# Designing a minibinder against mitomycin resistance protein

The target is bacterial mitomycin resistance protein: MQLANVGPATAGDLLLLGIRSLSELRGRDAFELYDALCRKTRERHDPCVIDVFLALVDHANGAPERPWWTYTAERKRLTARRAAGKPRR

The starting minibinder is: MTAREILEEAAEKYGATINADGTLDIDENTDIDAIYDAASRLLAEAAGEDPDDYGKDVDTTPAQQREMIDYALEALQ

Backbone model:
């Protein structure tokens, strides 16, 4: 499956997480995926990786495919809510 | 100078043409990577992100590079 937001590096990250198709992202949480990736690789990644996961999850949940850079504002808003101890609803 | 004007100047500096309708024309002499870098930095700044570390771990295809430039030209003020 060819996805605009998935180049070779992102494809490798998804495989490390055991994800082989877009449908496997349905209902997943982008921050949980990011945290799992950081644990698996034992390193901190660029926060824009969260933007990519937000785009992929949104697409898997039925939204039109959108470029990852259009998710940065949502990621920052969600990051602020998580720091305040209020999970996403 | 506005962020959009900065990007337009960078585009012309690196060999692109801004059409009357605001769209970007490129050819074999255009340094698309340099224009993409300018667009990425300006979008990062607009979003309150670090322009030196925005999207650096994300492999951006040539098609996405063009798409981000076009997005920035419309979105930036």

All structures and all gains or losses in binding here are computational predictions, unconfirmed by experiment.

## The binder's loop and helix 3

The first variant changes E to Y at position 49, D to S at position 59 and E to W at position 67. Computed binding goes down sharply, and no reliable pose emerges. In the starting binder, E49 forms salt bridges with target R75 and K76, D59 hydrogen-bonds to target A9 and T10, and E67 rests on target P67 and W69. Losing the charge pairing may hurt, but any of the mutations could be responsible.

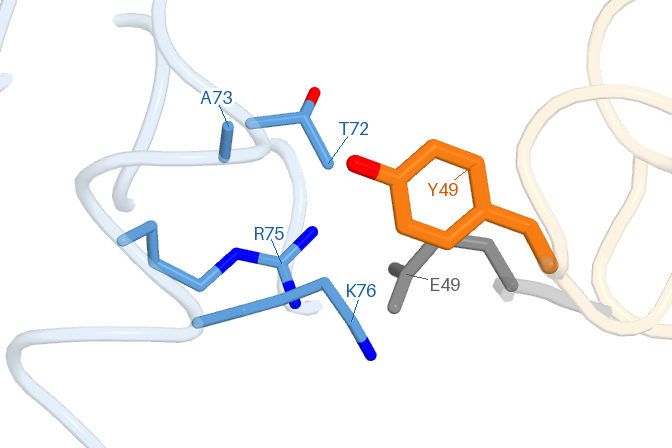
E to Y at position 49, overlaid on the earlier pose near target T72, R75 and K76, with the old side chain gray, the new one orange and target residues blue. Dashes in these pictures mark polar contacts in a single prediction; a bond that most other predictions lack is treated as absent in the text.

With G to L at position 48 and Q to S at position 64, the design is expected to be a much weaker binder. Its placement becomes uncertain. Binder G48 only grazes target K76, whereas Q64 hydrogen-bonds to target A4 and N5 and lies against W69. Serine may be too short for that job, or leucine may strain the loop.

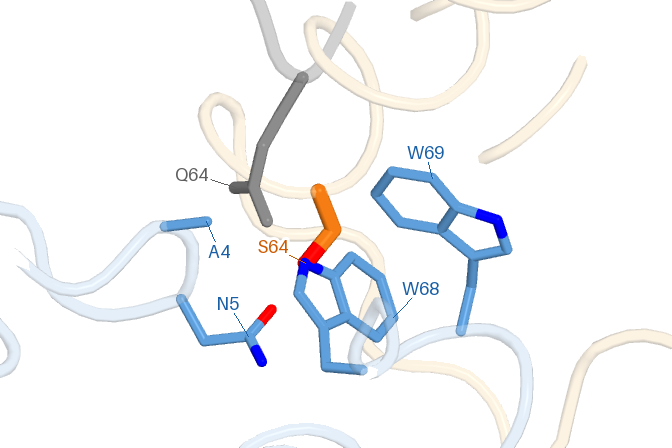
Q to S at position 64, overlaid on the earlier pose beside target A4, N5 and W69.

Next come M to Q at position 1, I to P at position 32 and G to M at position 55. Computed binding goes up, and all three are carried forward. Positions 1 and 32 have no lasting target contact. Binder M55 keeps glycine's backbone hydrogen bond to target D46 and adds packing against C48 and W68, a nonpolar patch suited to its flexible, greasy side chain. Binder Y54 also leaves W68 and gains a hydrogen bond to target R75, while binder L43 reaches W69. Methionine is the likeliest contributor, though it is not tested alone.

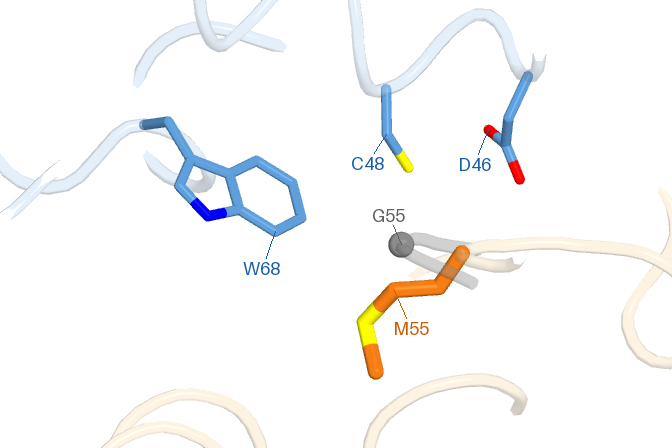
G to M at position 55, with target D46, C48 and W68.

## Helix 2 and positions away from the interface

Changing A to E at position 20 gives what is expected to be a stronger binder, and it becomes the best design so far. Neither residue holds a contact with the target, so the interface does not explain the gain.

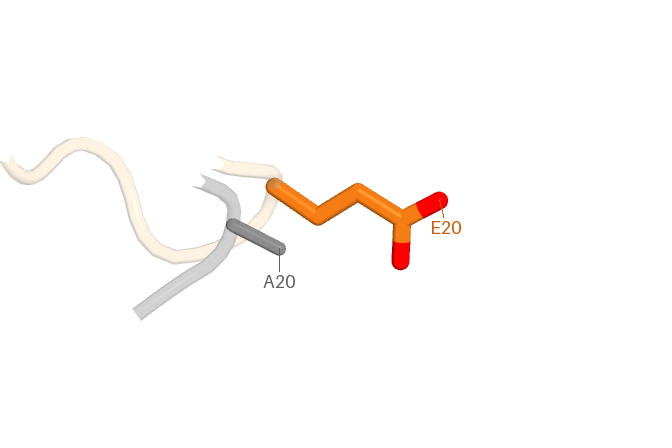
A to E at position 20, with no target residue near enough to show.

S to T at position 40, paired with Q to L at position 65, sends computed binding far down. Neither position steadily touches the target before or after, yet the binder docks differently. An indirect effect on its helices is possible.

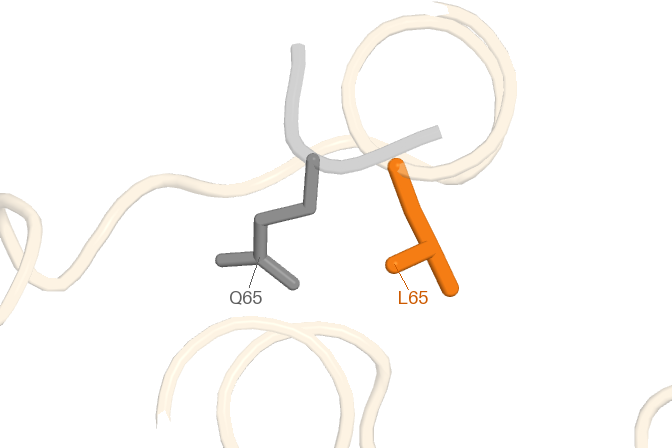
Q to L at position 65, with the old binder overlaid on the new pose and no target residue close by.

## Around target W68 and W69

The next variant has L to T at position 43, K to R at position 56 and Q to N at position 64. It is expected to be a far weaker binder and has no dependable pose. Binder L43 and Q64 both lie against target W69, and smaller replacements may cover that ring poorly. Binder K56 bonds to target D46 through its backbone, which arginine could in principle also do.

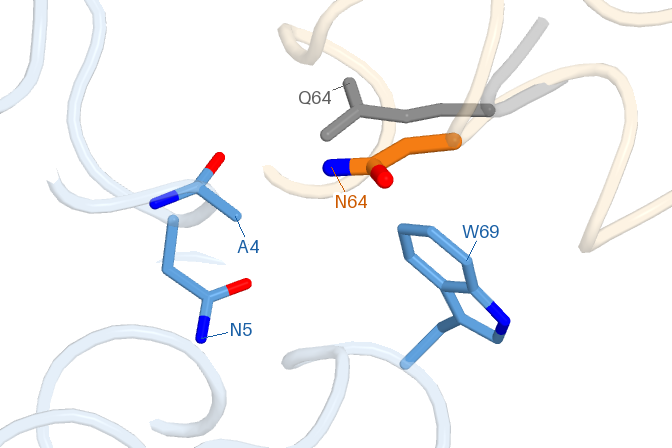
Q to N at position 64, overlaid on the earlier pose near target A4, N5 and W69.

After Q to I at position 64 and Y to M at position 71, computed binding goes down steeply. The docking is unresolved. Isoleucine cannot reproduce the hydrogen bond from binder Q64 to the backbone of target A4, and methionine lacks the flat ring that binder Y71 lays against target W69 and T70.

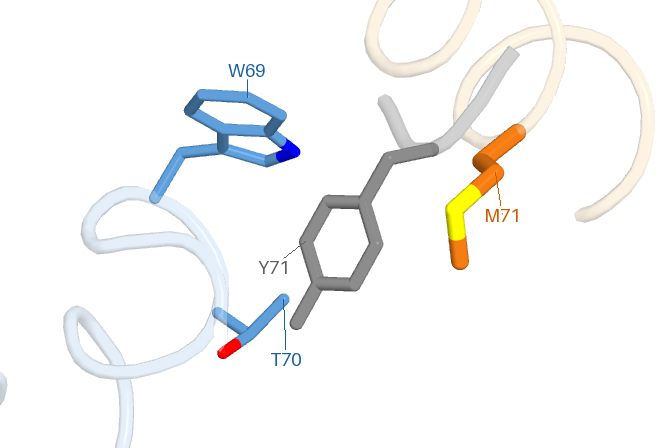
Y to M at position 71, overlaid on the earlier pose beside target W69 and T70.

Combining Y to F at position 54 with M to S at position 55 makes for a much weaker expected binder. Binder F54 still touches target C48 and now meets T72, but it leaves P47 and has no hydroxyl for R75. Binder S55 retains only C48, losing D46 and W68. Both losses plausibly matter.

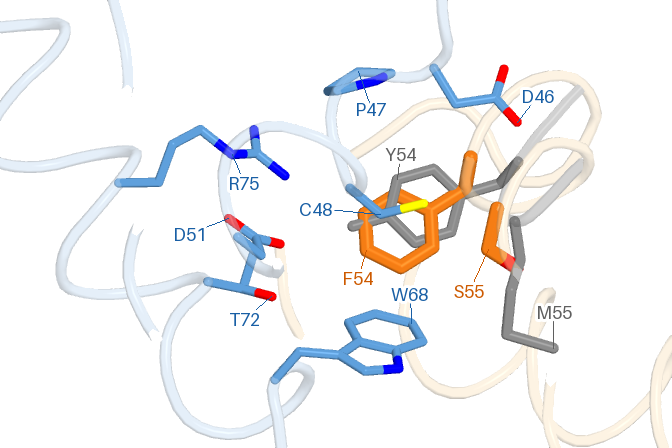
Y to F at position 54 and M to S at position 55, with target D46, C48, W68 and R75.

For Q to E at position 64 with E to L at position 67, computed binding goes down heavily. No convincing pose is found. Both original binder residues pack against target W69. Glutamate preserves glutamine's shape but cannot donate a hydrogen bond, and leucine replaces a charged side chain with a branched, nonpolar one.

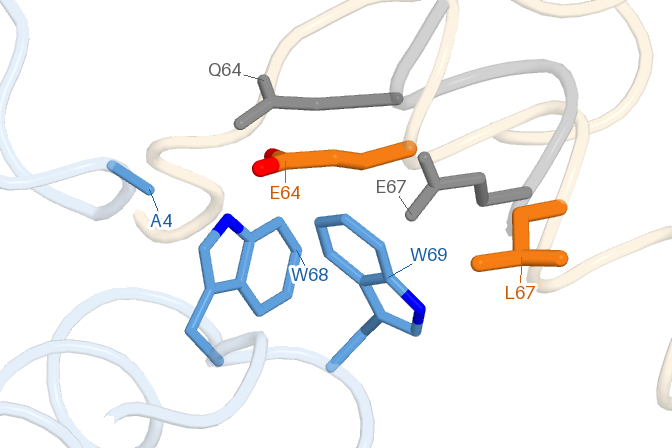
Q to E at position 64 and E to L at position 67, overlaid on the earlier pose near target A4, W68 and W69.

## The loop along target D46 to C48

This variant makes Y to F at position 36 and M to G at position 55. Computed binding goes down a long way. Binder G55 keeps the backbone bond to target D46 but gives up C48 and W68, and binder Y54 slips off P47 and R75. That supports a role for methionine, although position 36 could contribute without touching the target.

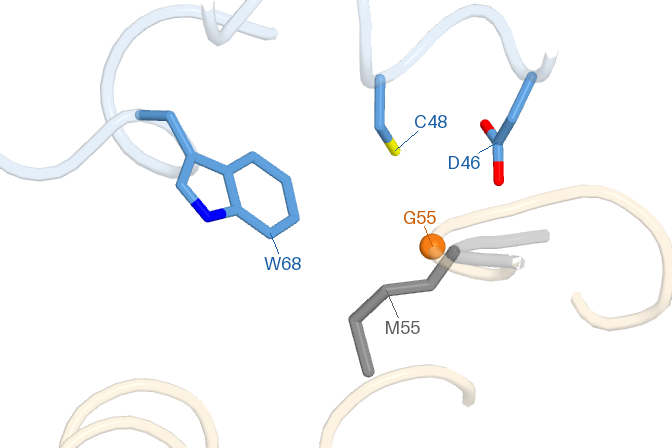
M to G at position 55, beside target D46, C48 and W68.

On its own, T to A at position 60 is expected to give a far weaker binder. The complex no longer settles into a clear pose. Binder T60 merely brushes target W68, so contacts hardly explain this. Threonine may help shape the loop leading into helix 3.

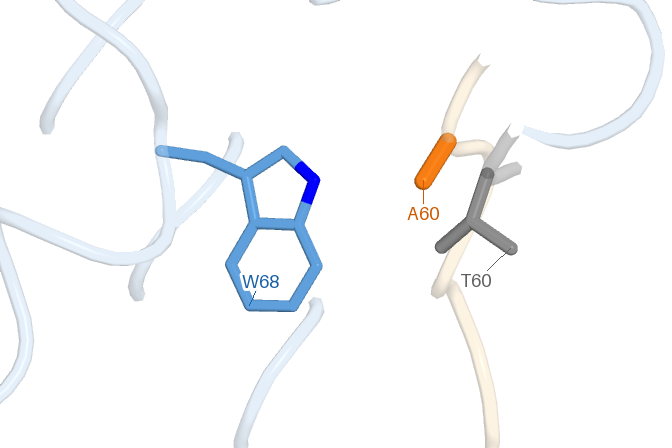
T to A at position 60, overlaid on the earlier pose next to target W68.

With P to G at position 51, Y to F at position 54 and M to E at position 55, computed binding goes down markedly. Binder F54 trades target P47 and R75 for W68, E55 holds no target contact, and K56 loses its bond to target D46. A carboxylate probably fits poorly on a nonpolar patch beside an aspartate. Glycine at 51, away from the target, may also loosen the loop.

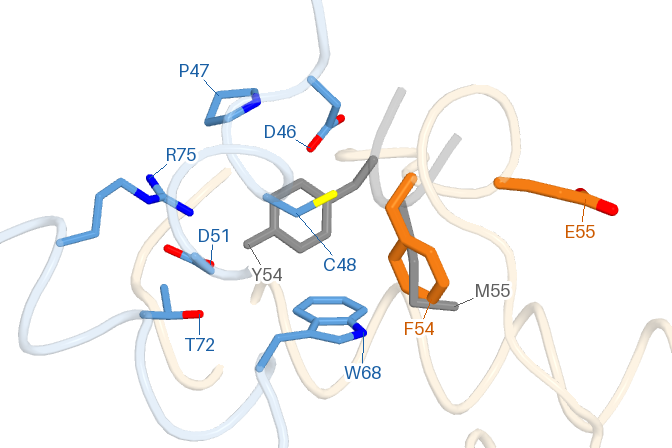
Y to F at position 54 and M to E at position 55, with target D46, C48, W68 and R75.

## Helix 2 near target T72 and K76

Changing E to L at position 45 and A to E at position 46 makes computed binding go up, and both mutations join the best design so far. Binder position 45 stays clear of the target, while E46 lightly touches target T72 and K76. An acid near lysine could be favorable, but binder E49 loses its own salt bridge to K76, so the contacts leave the gain largely unexplained.

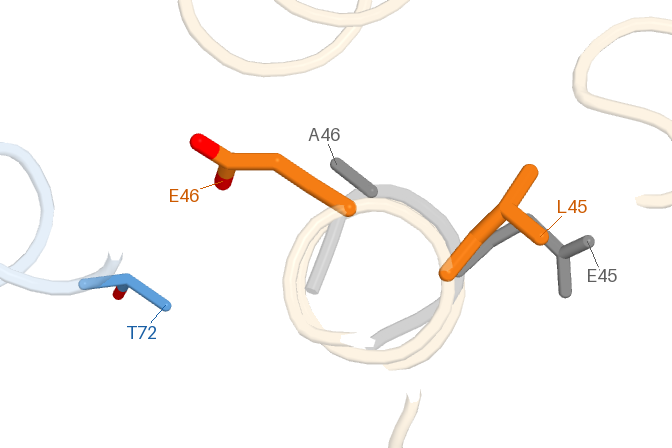
E to L at position 45 and A to E at position 46, with target T72.

## From target G7 to T10 across to W69

A variant with M to Q at position 55, D to L at position 59 and Y to W at position 71 is expected to be a much weaker binder. Its pose is unreliable. Glutamine brings a polar group to target C48 and W68, leucine cannot make the side-chain hydrogen bonds of binder D59 around target G7 to T10, and tryptophan may crowd W69 and T70.

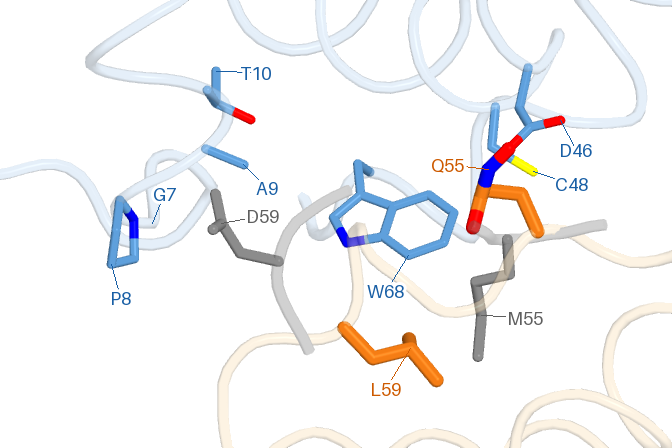
D to L at position 59 and M to Q at position 55, with target G7 to T10, D46, C48 and W68.

Q to T at position 64 with Y to W at position 71 drives computed binding far down. Again the binder cannot be placed with confidence. Both original residues contact target W69, and a shorter side chain at one site with a bulkier one at the other may spoil that fit.

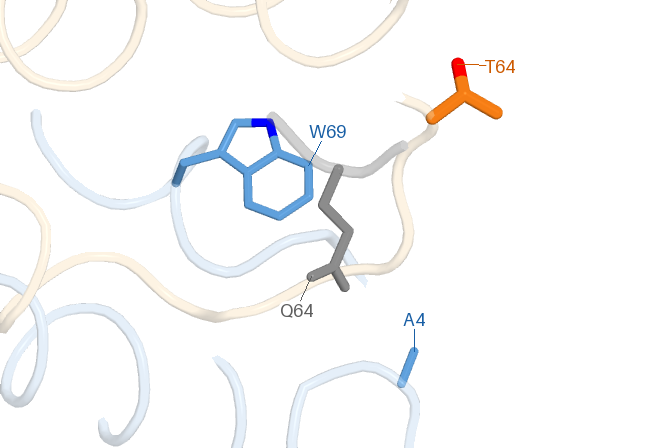
Q to T at position 64, overlaid on the earlier pose near target A4 and W69.

D to F at position 59, alone, leaves computed binding about level, and the best design so far keeps aspartate. Binder D59 hydrogen-bonds to the backbone of target G7, A9 and T10 and to the T10 side chain, while F59 simply packs against P8. Ring-on-proline packing may compensate, or those hydrogen bonds may be worth less than they appear.

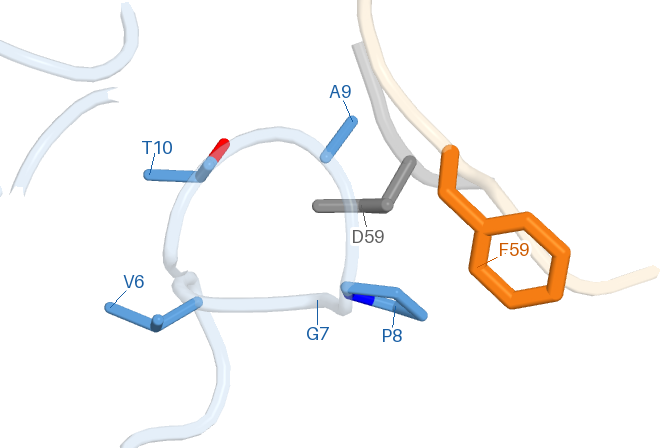
D to F at position 59, with target V6 through T10.

## The loop and its surroundings

The next mutations are E to L at position 49, Y to Q at position 54 and M to K at position 55. The result is expected to be a far weaker binder, with no trustworthy pose. Together they remove the binder's salt bridge to target R75, take away the ring lying on P47 and C48, and put a charge where methionine meets W68.

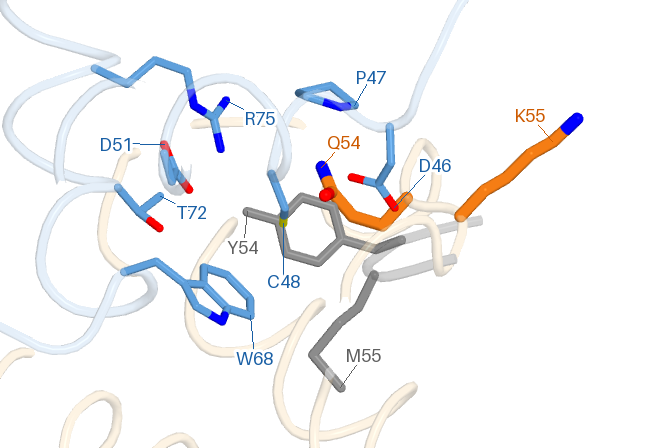
Y to Q at position 54 and M to K at position 55, with target P47, C48, W68 and R75.

Computed binding goes down sharply with N to D at position 29, I to L at position 35 and Y to F at position 36. None of these positions keeps a target contact, though binder Y54 loses its packing on target P47. The binder's own fold may be disturbed.

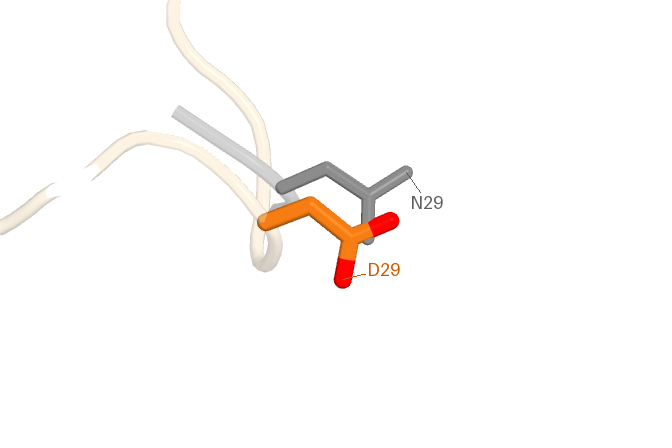
N to D at position 29, with no target residue in drawing range.

With E to Q at position 46, T to V at position 60 and Q to Y at position 64, the design is expected to be a much weaker binder. Binder Q46 drops the faint contact with target T72 and K76. V60 now reaches target W69, and Y64 spreads beyond W69 to A4, N5, R66 and P67. Meanwhile, binder Y54, M68 and Y71 lose target P47, W68 and T70, respectively. The added bulk may shift the binder off its established contacts.

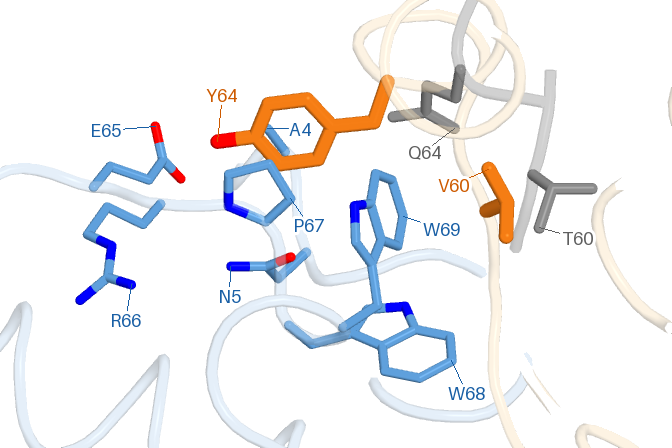
Q to Y at position 64 and T to V at position 60, with the old binder overlaid on the new pose near target A4, N5, R66, P67 and W69.

## What this target wants

The best design overall carries Q1, E20, P32, L45, E46 and M55. It is expected to be a much stronger binder than the start, and its interface is modelled with confidence.

Its sequence is: QTAREILEEAAEKYGATINEDGTLDIDENTDPDAIYDAASRLLALEAGEDPDDYMKDVDTTPAQQREMIDYALEALQ

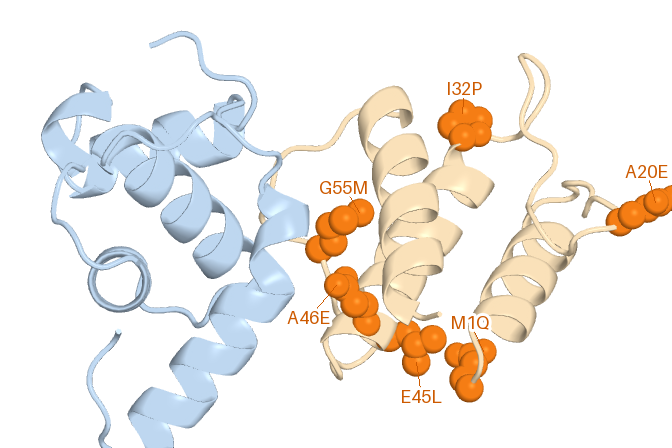
The final complex, with the target pale blue, the binder pale orange and side chains that differ from the start as orange spheres.

The predictions favor nonpolar coverage of target C48, W68 and W69. In the binder's loop, that means methionine at 55 and valine at 58, which also reaches target V49 and V52. Binder L43, Q64, E67, M68 and Y71 surround target W69, although M68, like V58, is never varied.

Polar contacts frame this patch. Binder residues 55 to 57 hydrogen-bond with target D46, while tyrosine at 54 and an acid at 49 engage target R75. Position 59 accepts either aspartate or phenylalanine.

The predictions argue against small, polar or charged replacements at binder position 55, and against replacing Y54, Q64 or Y71, though all of those tests include other mutations. The clearest single warning is alanine in place of binder T60. Even residues with little or no target contact can move computed binding substantially, so they should not be treated as free to change.